# Design review: a nanobody against a Bacillota acylphosphatase

Target acylphosphatase: MFRLFKKKEKIKRELPPGTIRKEFHFEGNVQNIGFRFEVQSHAMPLGITGYAKNNDDGSVTAELQGSEKNINKVIKSLQNINRIQIDSMTEKEIPLDYYENDFYILY

Starting nanobody (VHH): EVQLVESGGGLVQPGRSLTLSCAASGFDSELYYSGWYRQAPGKQRELVAAIAGERPGYADSVKGRFTISRDNAKNSIYLQMNSLRPEDTALYYCAAATLSDDQLYWGQGTQVTVSS

A model of the two together, with the target as the first chain:
Amino acid sequence: MFRLFKKKEKIKRELPPGTIRKEFHFEGNVQNIGFRFEVQSHAMPLGITGYAKNNDDGSVTAELQGSEKNINKVIKSLQNINRIQIDSMTEKEIPLDYYENDFYILY
Amino acid sequence: EVQLVESGGGLVQPGRSLTLSCAASGFDSELYYSGWYRQAPGKQRELVAAIAGERPGYADSVKGRFTISRDNAKNSIYLQMNSLRPEDTALYYCAAATLSDDQLYWGQGTQVTVSS
Repeated sequence: MFRLFKKKEKIKRELPPGTIRKEFHFEGNVQNIGFRFEVQSHAMPLGITGYAKNNDDGSVTAELQGSEKNINKVIKSLQNINRIQIDSMTEKEIPLDYYENDFYILY
Repeated sequence: EVQLVESGGGLVQPGRSLTLSCAASGFDSELYYSGWYRQAPGKQRELVAAIAGERPGYADSVKGRFTISRDNAKNSIYLQMNSLRPEDTALYYCAAATLSDDQLYWGQGTQVTVSS
């Protein structure tokens, strides 16, 4: 969330077996079109934590943590939104965050 | 000069209900994203409920108890909070954005205290 407001909650979460975290980089018509809000709205029902952030160059970075199946469902849903044009999407697996409990909109 | 003004907070007993309201003004178009966040003392601000377009979503801790809604004709966002628990005690913030404006705007918050 707004990490500048306070320290992270110190309670470490128990994560289900098979939990992974991926960083995505999206290029295209992905800013000023509600993209980060779509990511959050699709992630929340699937128990996915992370964030979506607008970058200064017009791209979006998102980190999604959850089962690989559910992460893939979120990505597929975003690709099906006609007004959003994803021209490039790269991904990489990154370390888990054991203190994150939400999906945040960052700046 | 976008403004979001929350109201409806207060002190209530466990098991009771409250409705929070958020009056939005100064936006150049219809709201697309509407959300309620909360922050208890010493804790991270957390997402409680949000609508993107027409799709509501809820944090697990409030599912089945809280309902978010939006009235675009009145530029108002609501959070119906039922079966309140002491753990729901927090400062509740409204957040909103339009489809064309990626800026997320915030209110100043309204306090909800659930105590016997």

The site centres on a target helix carrying Arg36, Phe37, Glu38, Gln40, Ser41, His42 and Met44. Beside it lie the target's Asn32–Gly34 loop, Arg83 and Tyr107. The starting nanobody meets this surface with all three CDR loops and part of its framework. Numbering runs sequentially along each chain and follows no antibody scheme. Every structure and outcome here is a computed prediction, not a measurement.

## The CDR loops around target Phe37

The first design, Ala97→Phe + Asp102→Gln in CDR3, is strongly disfavored by the calculation. In the starting nanobody, Ala97 rests on target Phe37, while Asp102 forms a salt bridge with target Arg36 and hydrogen bonds to target Asn32 and Asn54. The variant cannot be placed reliably on the target. Crowding by the new ring and loss of the charge are both plausible causes.

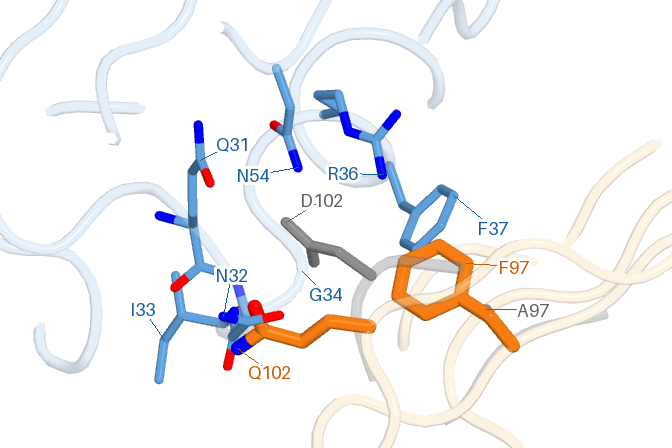
Ala97→Phe + Asp102→Gln laid onto the earlier pose, with old side chains gray, new ones orange and target residues, including Asn32, Arg36, Phe37 and Asn54, blue. Here and below, any dashes link polar atoms that lie close in one sampled model; the text follows the consensus of the predictions, so the two can differ.

With Tyr33→Phe + Ser100→Glu, also made on the starting nanobody, the modelled interface deteriorates. The CDR1 ring stays against target Phe37 but lacks the hydroxyl that bonds to target Gln40, and binder Ala52 slips off Phe37. In CDR3, residue 100 only grazes target Asn32 in either form. The pair does not reveal which edit is responsible.

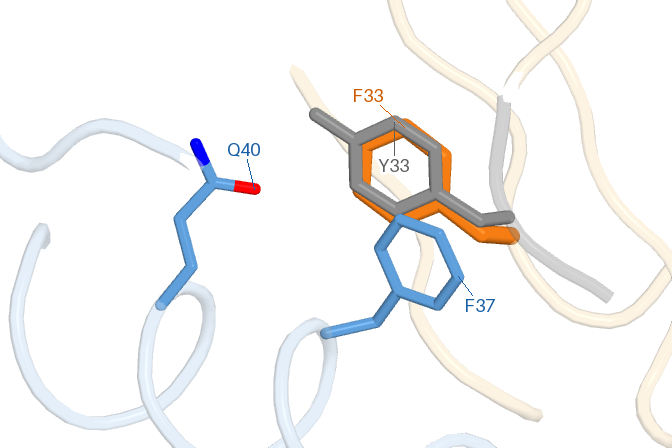
Tyr33→Phe beside target Phe37 and Gln40.

Tyr32→Phe + Ala52→Val improves the modelled interface and becomes the best design so far. In CDR1, residue 32 gives up hydrogen bonds to target Glu38 and Arg83, but still lies against Arg83 and now meets target Gly34 and Phe37. In CDR2, valine reaches beyond Phe37 to target Glu38 and Ser41. Binder Asp102 also gains hydrogen bonds to the target loop's backbone. Closer nonpolar packing from either edit could explain the gain.

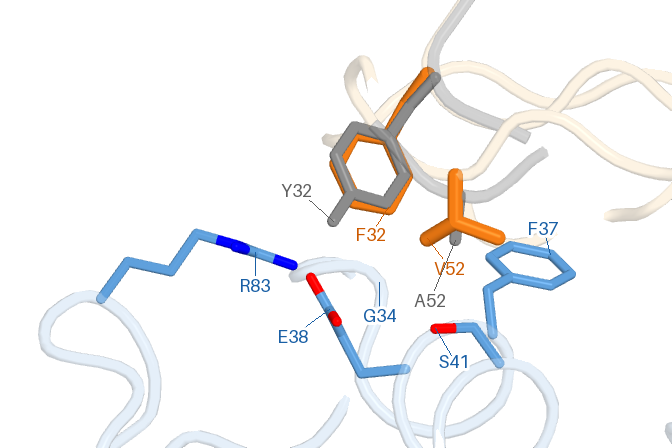
Tyr32→Phe + Ala52→Val among target Gly34, Phe37, Glu38, Ser41 and Arg83.

Adding Gly57→Ala in CDR2 is favored by the calculation, and the edit is kept. Glycine hardly reaches target Met44, whereas the new methyl group sits on target Ser41, probably filling a small gap. Other contacts shift too: binder Ala59 meets target Met44, binder Gln44 moves from target Lys8 to Asn101, and binder Leu99 leaves target Arg83.

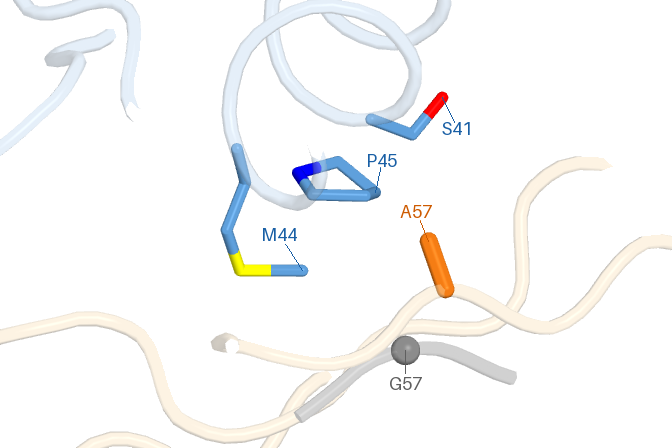
Gly57→Ala near target Ser41, Met44 and Pro45.

## CDR3, CDR1 and the start of the target helix

Ala97→Gly + Leu99→Met improves the modelled interface, and both edits join the best design so far. Glycine surrenders most of the contact with target Phe37. Met99 lies against target Ile33, as leucine does, but its main chain now hydrogen bonds to the backbone of target Ile33 and Gly34. Binder Leu104 also settles against target Tyr107. The pair may let CDR3 seat more closely, though neither edit can be credited alone.

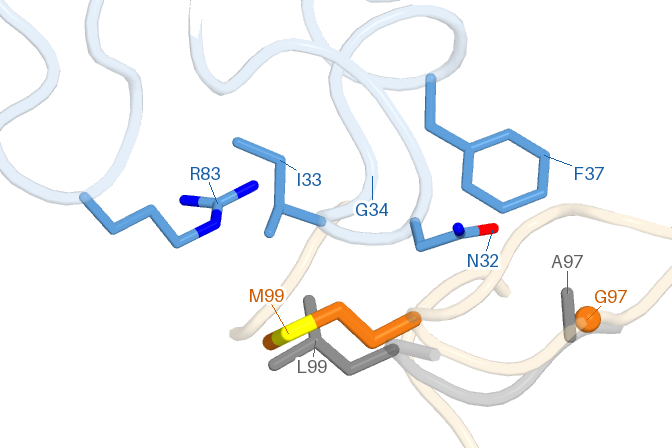
Ala97→Gly + Leu99→Met with the target's Asn32–Gly34 loop, Phe37 and Arg83.

Tyr33→Phe, now on its own, leaves the modelled interface about the same and is not kept. The ring still covers target Phe37, while the hydrogen bond to target Gln40 disappears and binder Asp101 gains contacts with target Arg36. The hydroxyl appears dispensable here, so the earlier setback may reflect Ser100→Glu or the different background.

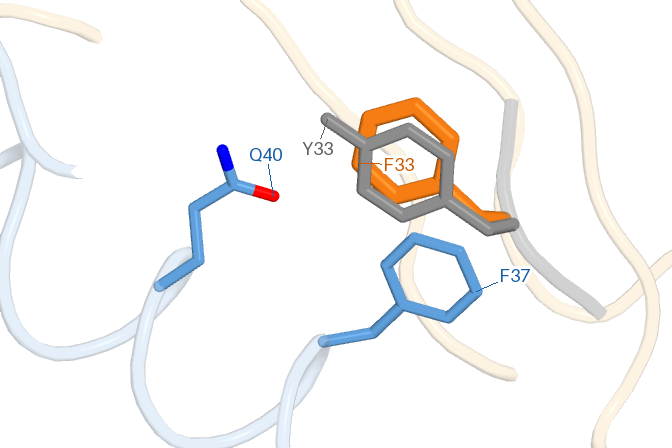
Tyr33→Phe with target Phe37 and Gln40.

Under Gly97→Met + Met99→Tyr, the modelled interface deteriorates sharply. Met97 restores contact with target Phe37, but Tyr99 leans on target Arg83 and loses the backbone bonds to target Ile33 and Gly34. Binder Phe32 also leaves Phe37, and a regained salt bridge from binder Asp102 to target Arg36 does not compensate. The added bulk probably unseats CDR3.

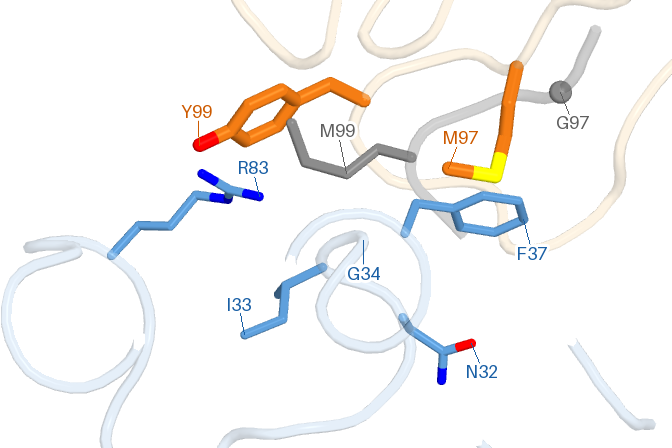
Gly97→Met + Met99→Tyr beside target Ile33, Gly34, Phe37 and Arg83.

## CDR1 and CDR2 along the helix face

The design Phe32→Tyr + Arg55→Ser is heavily disfavored by the calculation. Tyrosine recovers its hydrogen bonds to target Glu38 and Arg83. In CDR2, however, Arg55 supplies a salt bridge to Glu38 and hydrogen bonds to target Ser41 and His42, and the short, neutral serine holds no lasting contact. Nearby binder Ala57 and Ala59 also come away from the helix.

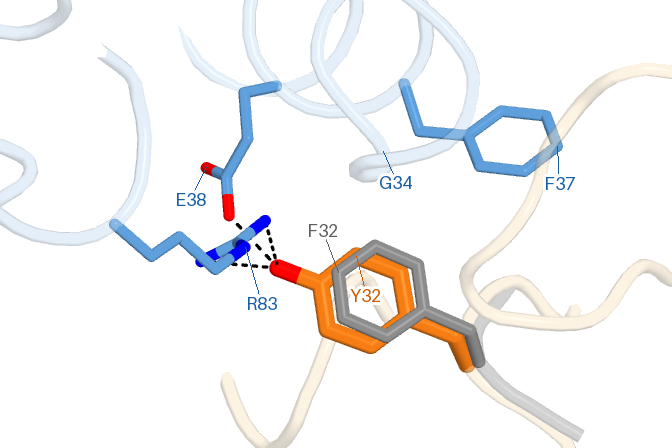
Phe32→Tyr among target Gly34, Phe37, Glu38 and Arg83.

With Tyr33→Thr alone, the modelled interface deteriorates greatly. Threonine still touches target Phe37 but makes no bond to target Gln40, and CDR3 loses contacts with target Ile33 and Tyr107. Since phenylalanine alone drops the same Gln40 bond at no evident cost, the aromatic ring is probably what matters.

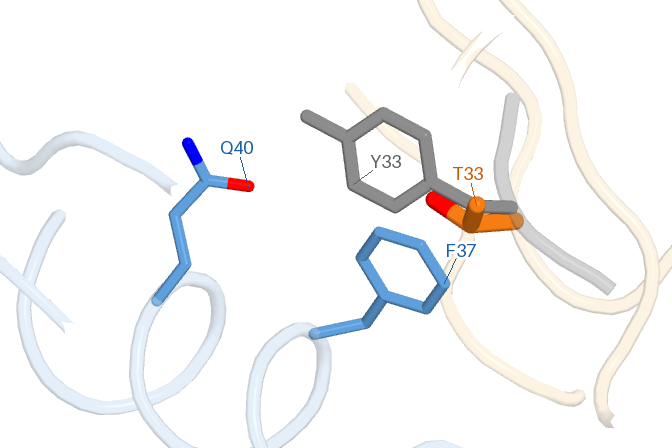
Tyr33→Thr next to target Phe37 and Gln40.

Phe32→Ser + Tyr58→Ile is disfavored by a wide margin in the calculation. Serine keeps none of the ring's packing against target Gly34, Phe37 and Arg83, and binder Met99 loses its backbone bond to target Ile33. CDR2 residue 58 only skims target Met44 and Pro45 before and after. The contacts point to position 32, although Tyr58 could matter for the nanobody's own shape.

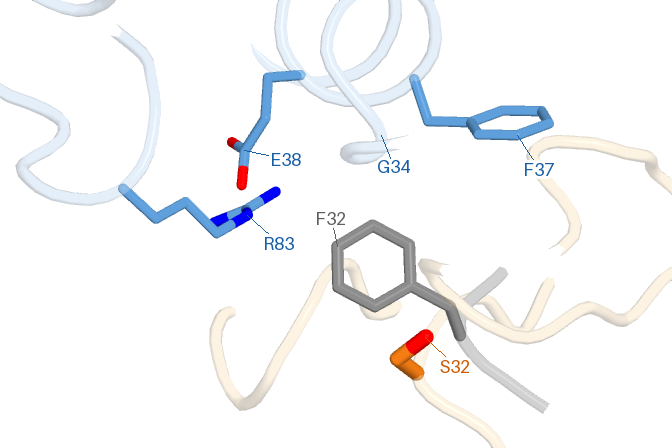
Phe32→Ser with target Gly34, Phe37, Glu38 and Arg83.

## The flanks at target Met44 and Tyr107

Ala59→Val + Leu104→Met makes no appreciable difference to the modelled interface and is set aside. In CDR2, valine rests on target Met44 just as alanine does. In CDR3, methionine keeps leucine's contacts with target Phe37 and Tyr107 and adds target Ile105. Both positions seem to tolerate a modest nonpolar substitution.

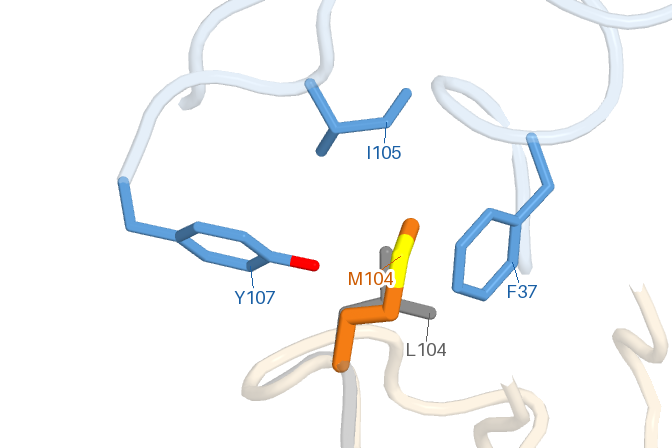
Leu104→Met beside target Phe37, Ile105 and Tyr107.

## The patch around target Glu38 and Arg83

Phe32→Tyr by itself is disfavored by the calculation. The ring keeps its packing and the hydroxyl adds hydrogen bonds to target Glu38 and Arg83, so the contacts alone do not explain the result. Partly burying a polar group may cost more than those bonds return. The decline is smaller than when Arg55→Ser accompanies this edit, which suggests that losing the arginine carries its own penalty.

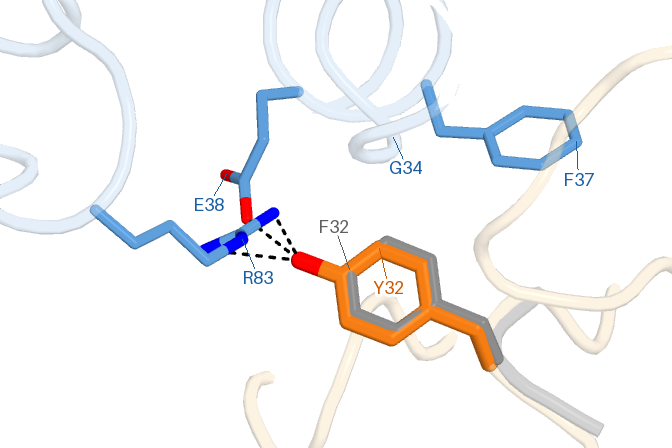
Phe32→Tyr near target Gly34, Phe37, Glu38 and Arg83.

With Phe32→Glu + Val52→Gln, the modelled interface deteriorates severely. No dependable placement emerges, so the new contacts are unknown. Both original side chains are nonpolar neighbours of target Phe37, which polar replacements would probably cover poorly. Target Glu38 may also repel the new glutamate.

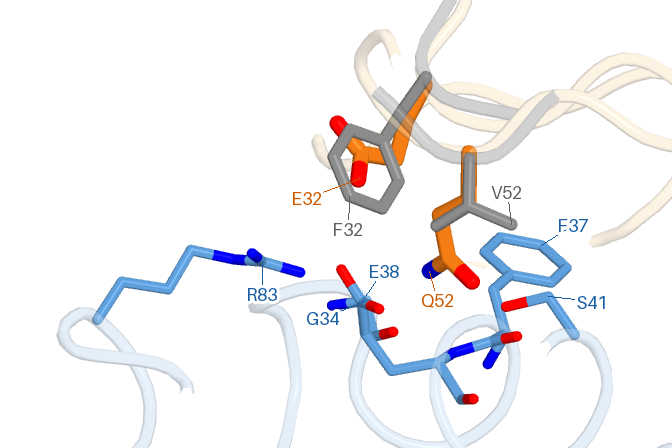
Phe32→Glu + Val52→Gln laid onto the earlier pose, with target Phe37, Glu38, Ser41 and Arg83.

## CDR2 and CDR3 at either end of the helix

Tyr58→Leu + Met99→Thr is strongly disfavored by the calculation. Residue 58 stays at the fringe of target Met44 and Pro45. Thr99 still touches target Ile33 but loses the backbone bonds to that loop, and binder Asp101 loses its salt bridge to target Arg36. Threonine branches close to the main chain and may distort CDR3, though a contribution from Leu58 cannot be excluded.

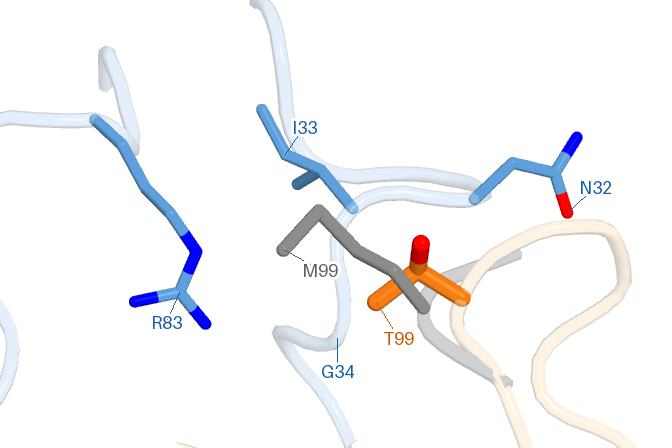
Met99→Thr by target Asn32, Ile33, Gly34 and Arg83.

After Thr98→Met in CDR3, the modelled interface is essentially unchanged, and the edit is dropped. Either side chain only brushes target Phe37, so the extra length apparently finds nothing to cover. Binder Leu104 loses its backbone bond to target Tyr107 without evident cost.

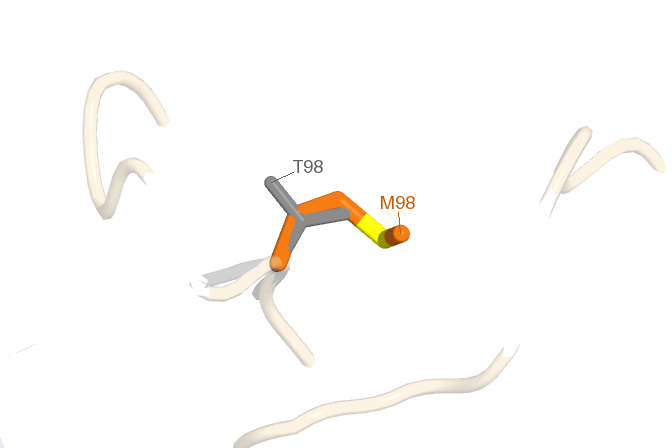
Thr98→Met, with no target residue close enough to be drawn.

Arg55→Asn + Tyr58→Val is disfavored by the calculation. Asparagine, shorter and uncharged, keeps none of arginine's links to target Glu38, Ser41 and His42, and binder Ala57 leaves Ser41. Val58, like tyrosine, scarcely meets the target. The result is consistent with a need for arginine's reach and charge, although the two edits are not separated.

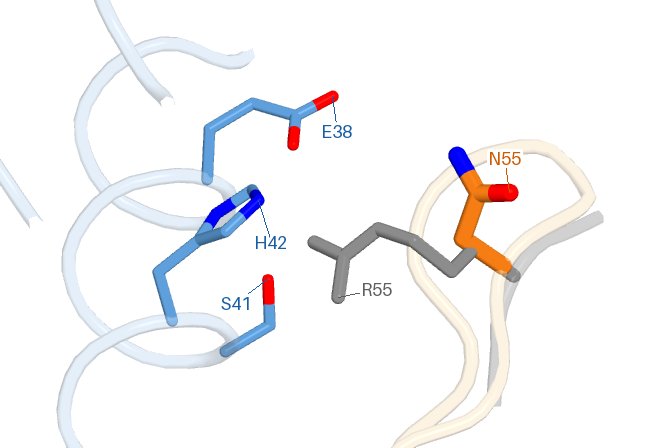
Arg55→Asn facing target Glu38, Ser41 and His42.

## The whole interface

The best design overall carries Tyr32→Phe + Ala52→Val + Gly57→Ala + Ala97→Gly + Leu99→Met. The calculation strongly favors it over the starting nanobody, and its interface is predicted with confidence.

Final nanobody: EVQLVESGGGLVQPGRSLTLSCAASGFDSELFYSGWYRQAPGKQRELVAAIVGERPAYADSVKGRFTISRDNAKNSIYLQMNSLRPEDTALYYCAAGTMSDDQLYWGQGTQVTVSS

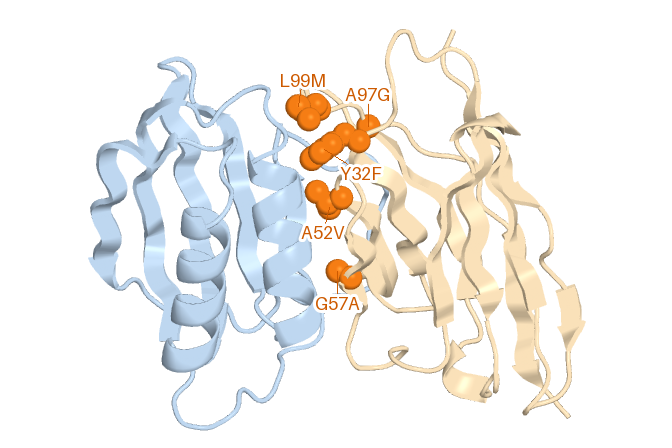
The final complex, with the target pale blue, the binder pale orange and side chains that differ from the start as orange spheres.

The predictions favor a binder that surrounds target Phe37 with nonpolar surface: phenylalanine at 32, an aromatic ring at 33, valine at 52 and leucine or methionine at 104. Along the helix they favor Arg55, which pairs with target Glu38, and alanine at 57 against target Ser41. In CDR3 they favor Gly97 together with Met99, whose main chain bonds to target Ile33 and Gly34. Binder Asp101 pairs with target Arg36, and framework Tyr37 and Leu47 meet target Gln40, but these binder positions remain untested.

The predictions argue against a hydroxyl on the ring at 32 and against threonine at 33. On the evidence of paired edits, they also disfavor polar replacements at 32 and 52, short neutral residues at 55, bulk at 97, and tyrosine or threonine at 99. Binder Tyr58 is safest left in place, since it is only ever replaced in disfavored pairs.